A proline, the first of a consecutive pair in a surface loop, marked the site addressed by a nanobody (VHH) on the conserved domain protein from Methylococcus. The site also took in neighbouring strands rich in methionine and other nonpolar residues. All structures and binding effects described here came from prediction rather than measurement.

Target sequence: MTKVHVFCAALAWFTLPVHACEGLEVSGARVMESPPGASVLAGFATLRNGGDVPLVIRRADSPDFSAVEFHSLVQRDGLVRMTVDDSLTVPPHGLLVIKSGERHLMLLKPARNFHEGDWITVRLFCSSGMLEVKMPVEKGG

Starting nanobody sequence: QLQLVESGGGLVQAGGSMRLSCAASRNPVLVEYGWHRQAPGKQRELVAKIFVSMIHYADSVKGRFTISRDNTKNTVYLQMNSLKVEDTAVYYCAAYDYDYFKFYWGQGTQVTVSS

Structure prediction before any mutation:
């Protein structure tokens, strides 16, 4: 009796874990309430990178807005200028603070009026995926 | 504090043109400027607003009025063409500051359109 050896090559399908912007933590996220019919809303947050390499957020969007832009305020020659940044970079083991007078998440052309206590979803896109951030609408001040 | 001063109002014949100016005392970083108007016995209404390159007009003035700004002069303009009697109102310059979340209003300038 001849034993037949069958070699089965197992095709392993490796599912890579999908981590939404690994190392990124968002805190203090909020959108400030604006008057009815405002052209934009201003959003603020602290971005923390727990990782060992720079974390780049290449863009953002939100379903309730036509666009989300990264704005920086720069003072040159006695003038304050607003620039639209292509991306945000959070240093390794560091912070990027999006705060009044320095940076804004600008949420363009709101699809409706927003009031204190409403929630706005913003999606942040990094090289490793997308992080969804729920931002409460707050009164200014 | 941001102060707003309107000028350029007065009396004009129907079908005529007029330009309003709004001088701002400072150039705040993130400000949406607007023109509002209030006719006697009516609620104040938005006429036009501008933030960066985003412009909006009320339907009643679309095609006749043009808002613009000159950042070097901290001045916002409202060009009003093809004026109608129903455009008669006090016109107010307004500014909303997205950093301080506060409205600022001018004192208003009267526009009177006679037939």

Both chains were numbered sequentially, without an antibody numbering scheme. Each step mutated the binder and compared the variant with the parent sequence, meaning the best design up to that point.

Step 1 introduced V29L+E32K in CDR1, where V29 had rested against target L73 and V80, and E32 had hydrogen-bonded to the backbone and side chain of target S39. The predicted change in binding was a large decrease. The variant could not be placed reliably on the target. Lysine cannot accept hydrogen bonds as glutamate does, which may have mattered, but the two mutations were not separated.

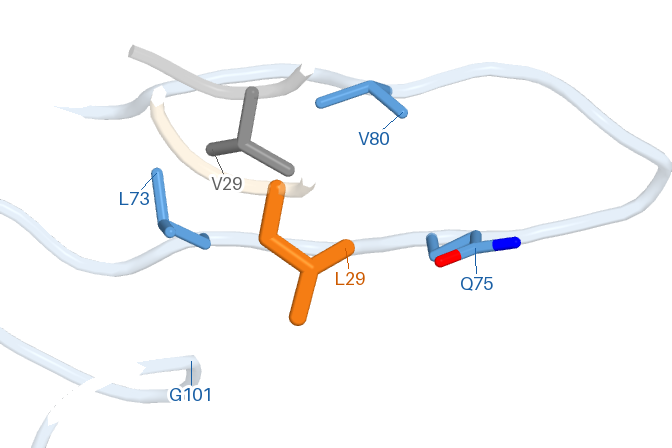
V29L is shown near target L73, Q75, V80 and G101, with the old side chain gray, the new one orange and target residues blue. Only one of the repeated predictions is pictured each time, with dashes for its possible hydrogen bonds; the text follows the consensus of the predictions, so the two can differ.

Step 2 made V52R in CDR2, replacing a valine that only grazed target M82. V52R was predicted to improve binding greatly and entered the parent sequence. The arginine lay against M82 and formed a salt bridge with target E69, although binder Y96 lost a hydrogen bond to the target E33 backbone. In this pose, a long cationic side chain probably helped by reaching a charge that valine left unpaired.

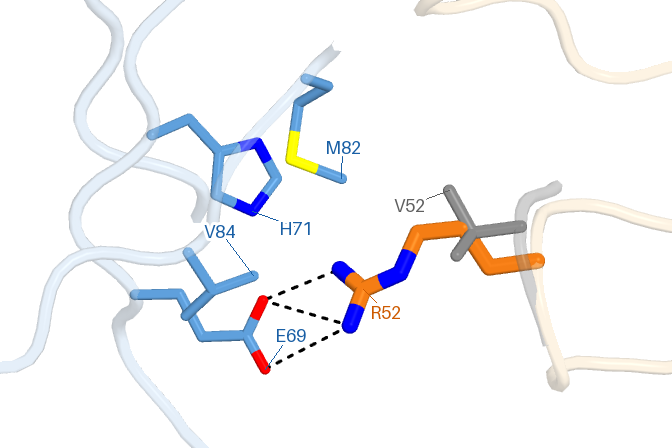
V52R is shown with target E69, H71, M82 and V84.

Step 3 combined P28V+H56S, at CDR1 and CDR2 positions that made no persistent contact with the target. When the pair was introduced, the modelled complex was tighter, and both mutations were carried forward. Neither new residue engaged the target, though binder K49 gained a hydrogen bond to target S39. Contacts at the mutated positions did not explain the gain.

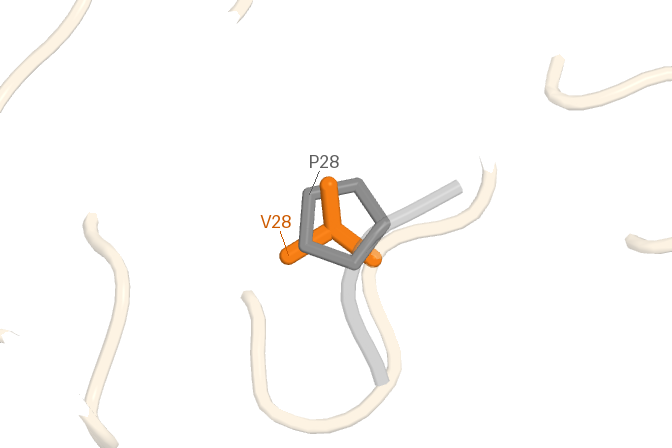
P28V is shown, with no target residue near enough to be drawn.

Step 4 tested K49L+M54T in CDR2. K49 had hydrogen-bonded to target S39 and the G37 backbone, while M54 had touched target S39, V40, L108 and K109. The computed effect was strongly unfavorable for binding. Leucine merely leaned on G37, and threonine reached only S39 and K109. The loss of polar anchoring, of nonpolar coverage, or of both could have been responsible.

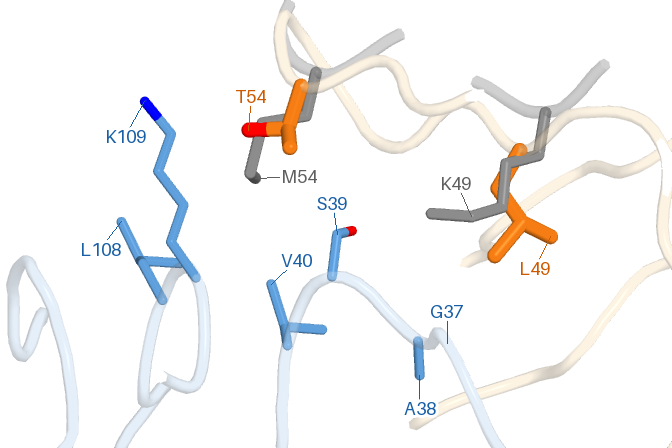
K49L+M54T is shown with target G37 to V40, L108 and K109.

Step 5 made Y96E in CDR3, where the tyrosine had lain against target S34 and P35. This variant was expected to bind the target far worse, and no dependable binding pose emerged. Aromatic rings stack well on proline, and a carboxylate was probably a poor substitute on that surface.

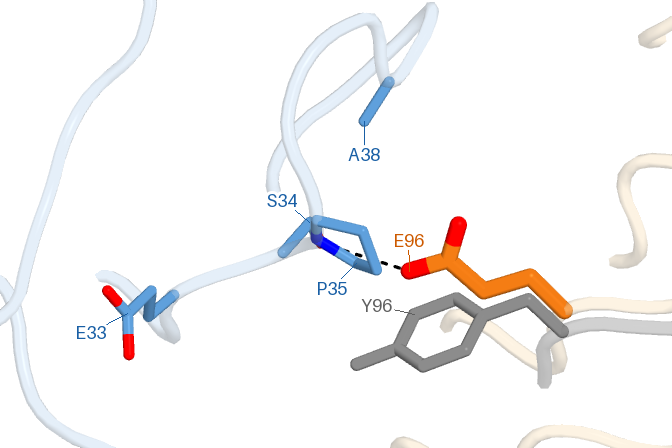
Y96E is shown with target E33, S34, P35 and A38.

Step 6 introduced F51V in CDR2, replacing a ring that contacted target V40 and M106. The predicted result was a large decrease in binding. Valine kept V40 but lost M106, and binder Y98 gave up its contacts with target A38 and S39. The shorter side chain apparently could not span the nonpolar patch.

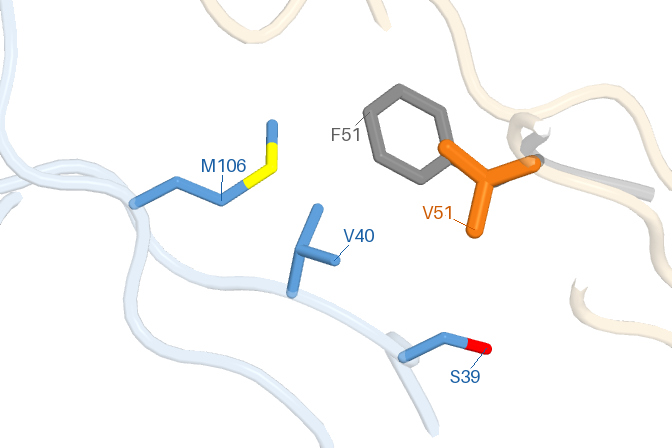
F51V is shown with target S39, V40 and M106.

Step 7 examined Y98F in CDR3. The tyrosine had touched target A38, V40 and M106 and hydrogen-bonded to the S39 backbone. Y98F was predicted to have essentially no effect on binding, and the parent sequence retained tyrosine. Phenylalanine preserved the packing without the hydrogen bond, suggesting that the hydroxyl contributed little.

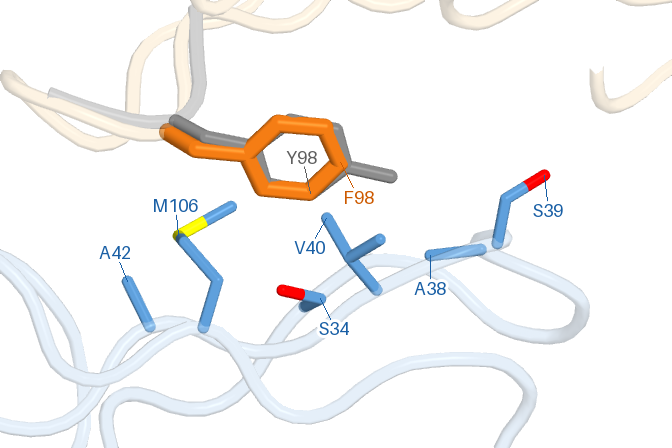
Y98F is shown with target A38, S39, V40 and M106.

Step 8 made R52L, replacing the CDR2 arginine paired with target E69. With leucine in place, the modelled complex was weaker. The new side chain settled against target M82, but this nonpolar contact seemed not to compensate for the salt bridge.

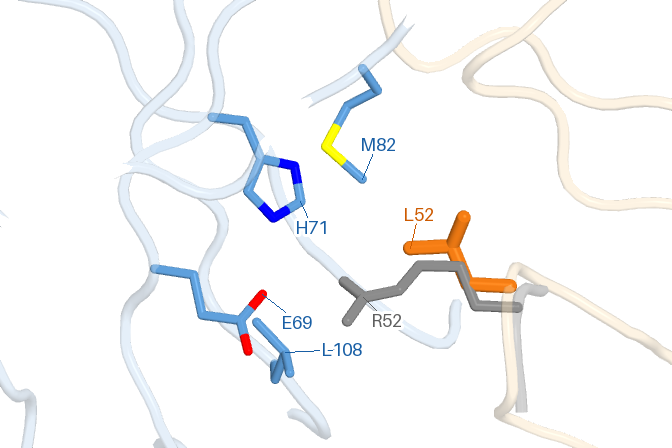
R52L is shown with target E69, H71, M82 and L108.

Step 9 tested R52Y at the same partner of target E69. Its computed effect was unfavorable for binding, so arginine stayed. Tyrosine also met target M82, and binder F101 lost contact with target A42. Together with valine and leucine, this result suggested that arginine's advantage lay in charge more than bulk.

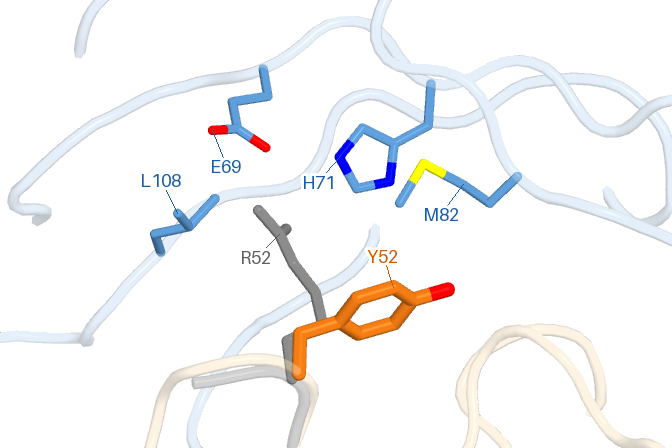
R52Y is shown with target E69, H71, M82 and L108.

Step 10 combined E32D+Y96P, altering the CDR1 glutamate bonded to target S39 and the CDR3 tyrosine on target S34 and P35. The variant was expected to bind far worse. The pose shifted, aspartate only brushed target S39 and V40, and proline made no lasting contact. Shorter reach, removal of the ring and proline's backbone constraint were all plausible causes.

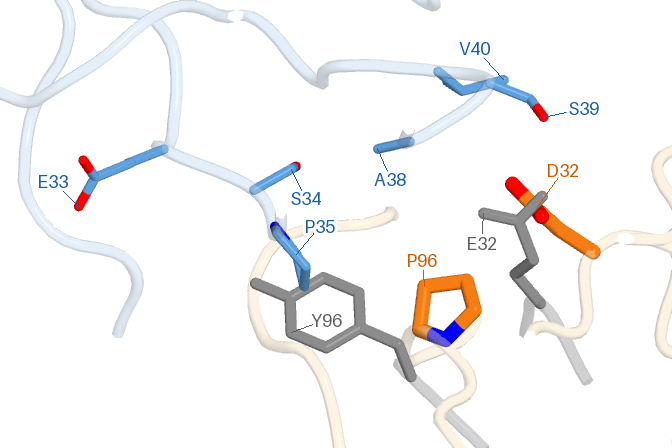
E32D+Y96P is shown with target E33 to P35 and A38 to V40.

Step 11 introduced R52N+D99I. R52 had paired with target E69, while D99 in CDR3 had touched target S100 and hydrogen-bonded to H104 and the G101 backbone. The predicted change in binding was an increase, and both mutations joined the parent sequence. Asparagine had no stable partner, whereas isoleucine met target L73 and formed a main-chain hydrogen bond with the G101 backbone. The binder shifted, bringing its framework residues H36 and L46 onto target P36 and G37, respectively. The new packing may have made the salt bridge dispensable, although neither mutation was tested alone.

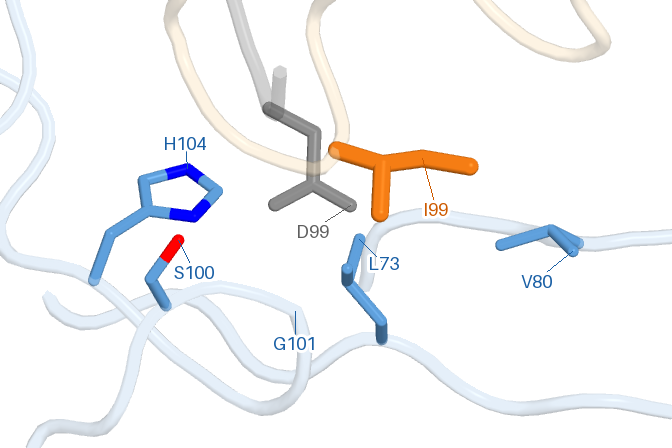
D99I is shown with target L73, V80, S100, G101 and H104.

Step 12 made F101W in CDR3, where phenylalanine had sat among target M32, A42, H104 and M106. F101W was predicted to leave binding about the same and was not adopted. Tryptophan kept those neighbours and also reached target V40, F44 and M82. The patch thus appeared to accommodate a larger ring without rewarding it.

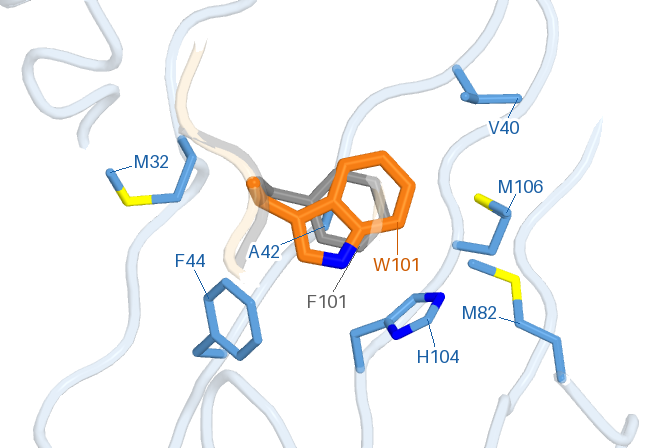
F101W is shown with target M32, V40, A42, F44, M82, H104 and M106.

Step 13 tested I99M, replacing the CDR3 isoleucine that contacted target L73 and the G101 backbone. When methionine was introduced, the modelled complex was weaker. It still touched both residues, but its backbone hydrogen bond moved to target S100, and binder L30 and Y100 lost contact with target M82 and S100, respectively. Isoleucine's stiffer, beta-branched shape may have positioned the loop better.

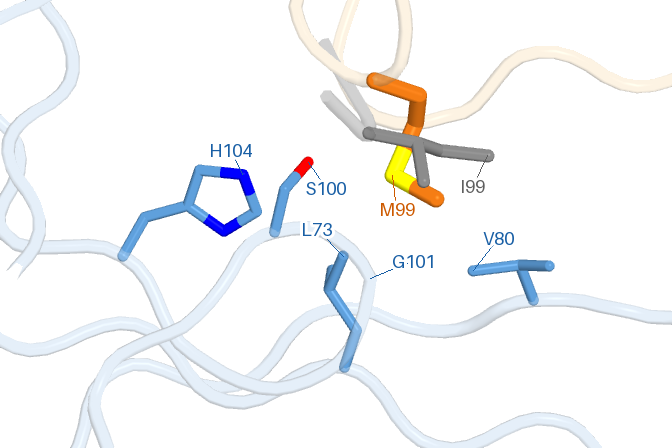
I99M is shown with target L73, V80, S100, G101 and H104.

Step 14 introduced F101H at the CDR3 ring surrounded by target M32, A42, H104 and M106. The computed effect was strongly unfavorable for binding. Histidine touched only target M32 and G140, and the pose shifted, removing the framework contacts of binder H36 and L46. A smaller, more polar ring was probably ill suited to this largely hydrophobic patch.

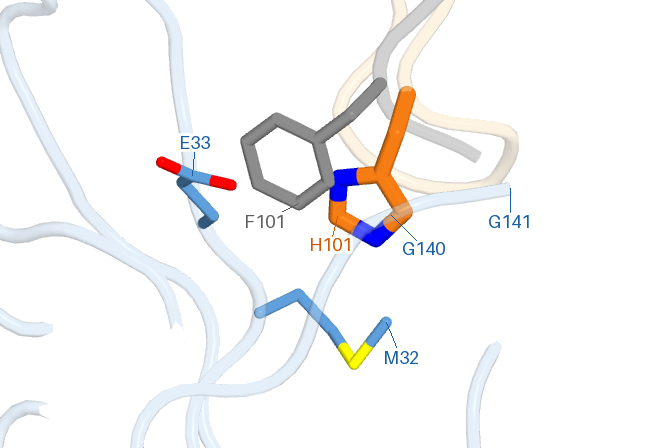
F101H is shown with target M32, E33, G140 and G141, with the old binder superimposed on the new pose.

Step 15 combined Y96W+F101L in CDR3. Y96 had by then contacted target S34, P35 and A38 and hydrogen-bonded to the V40 backbone, while F101 occupied the patch around target A42 and M106. The variant was expected to bind the target far worse. In an altered pose, tryptophan stayed on S34 and P35 and hydrogen-bonded to S34 instead of V40, while leucine reached only target M32 and G140. Leucine's contacts matched those of histidine in step 14, but either mutation could have caused the decline.

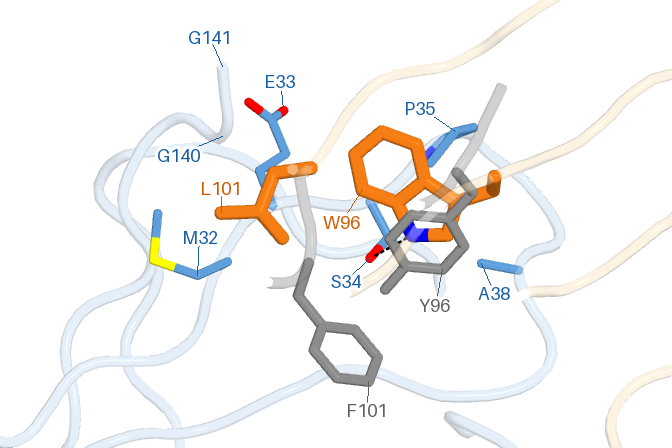
Y96W+F101L is shown with target M32 to P35, A38, G140 and G141.

Step 16 tested Y96F+I99L, changing the CDR3 tyrosine bonded to the target V40 backbone and the isoleucine that engaged target L73 and G101. The predicted change in binding was a large decrease. The binder moved, phenylalanine retained only target S34 and P35, and leucine left L73 and bonded through its backbone to target S100. The missing hydroxyl, the altered branching or both may have unsettled CDR3.

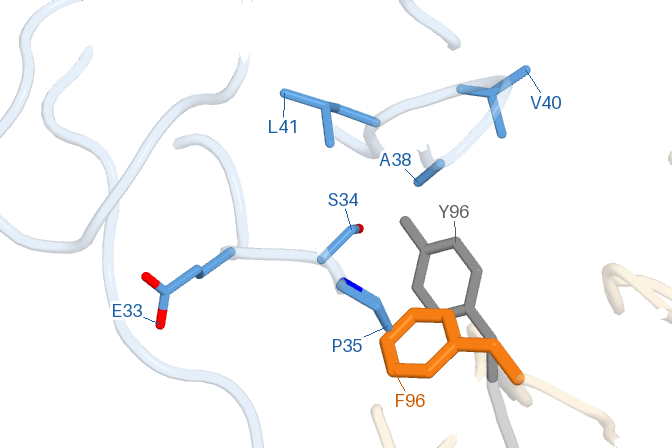
Y96F is shown with target E33, S34, P35, A38, V40 and L41.

The best design overall was the parent sequence established in step 11. It carried P28V+V52N+H56S+D99I relative to the start and was predicted to bind far better, with a confidently modelled interface.

Final nanobody sequence: QLQLVESGGGLVQAGGSMRLSCAASRNVVLVEYGWHRQAPGKQRELVAKIFNSMISYADSVKGRFTISRDNTKNTVYLQMNSLKVEDTAVYYCAAYDYIYFKFYWGQGTQVTVSS

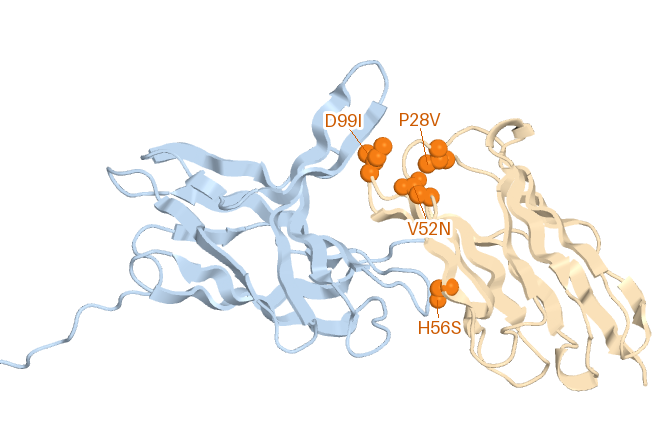
The final complex is shown with the target pale blue, the binder pale orange and the side chains that differ from the start as orange spheres.

The predictions favored an interface carried by a largely aromatic and nonpolar CDR3. This meant tyrosine at binder position 96, covering target P35 and bonding to the V40 backbone; isoleucine at 99, beside target L73 and G101; and phenylalanine or tryptophan at 101, against target M32, A42 and M106. Either tyrosine or phenylalanine served at 98 in the earlier pose. Binder F103 lay across target P35 and G140, binder K49 donated hydrogen bonds to target G37 and S39, and framework H36, L46 and W105 covered target P36 and G37.

Other preferences appeared tied to the pose. The earlier arrangement favored phenylalanine over valine at binder position 51 and an arginine at 52 reaching target E69, yet neither position made steady contact in the final complex. The predictions argued against glutamate at 96, methionine at 99 and histidine at 101 and, on the weaker evidence of paired mutations, against removing the binder's hydrogen bonds from K49 or Y96. Overall, they favored well-fitted nonpolar side chains supported by hydrogen bonds to the target backbone, rather than added bulk alone.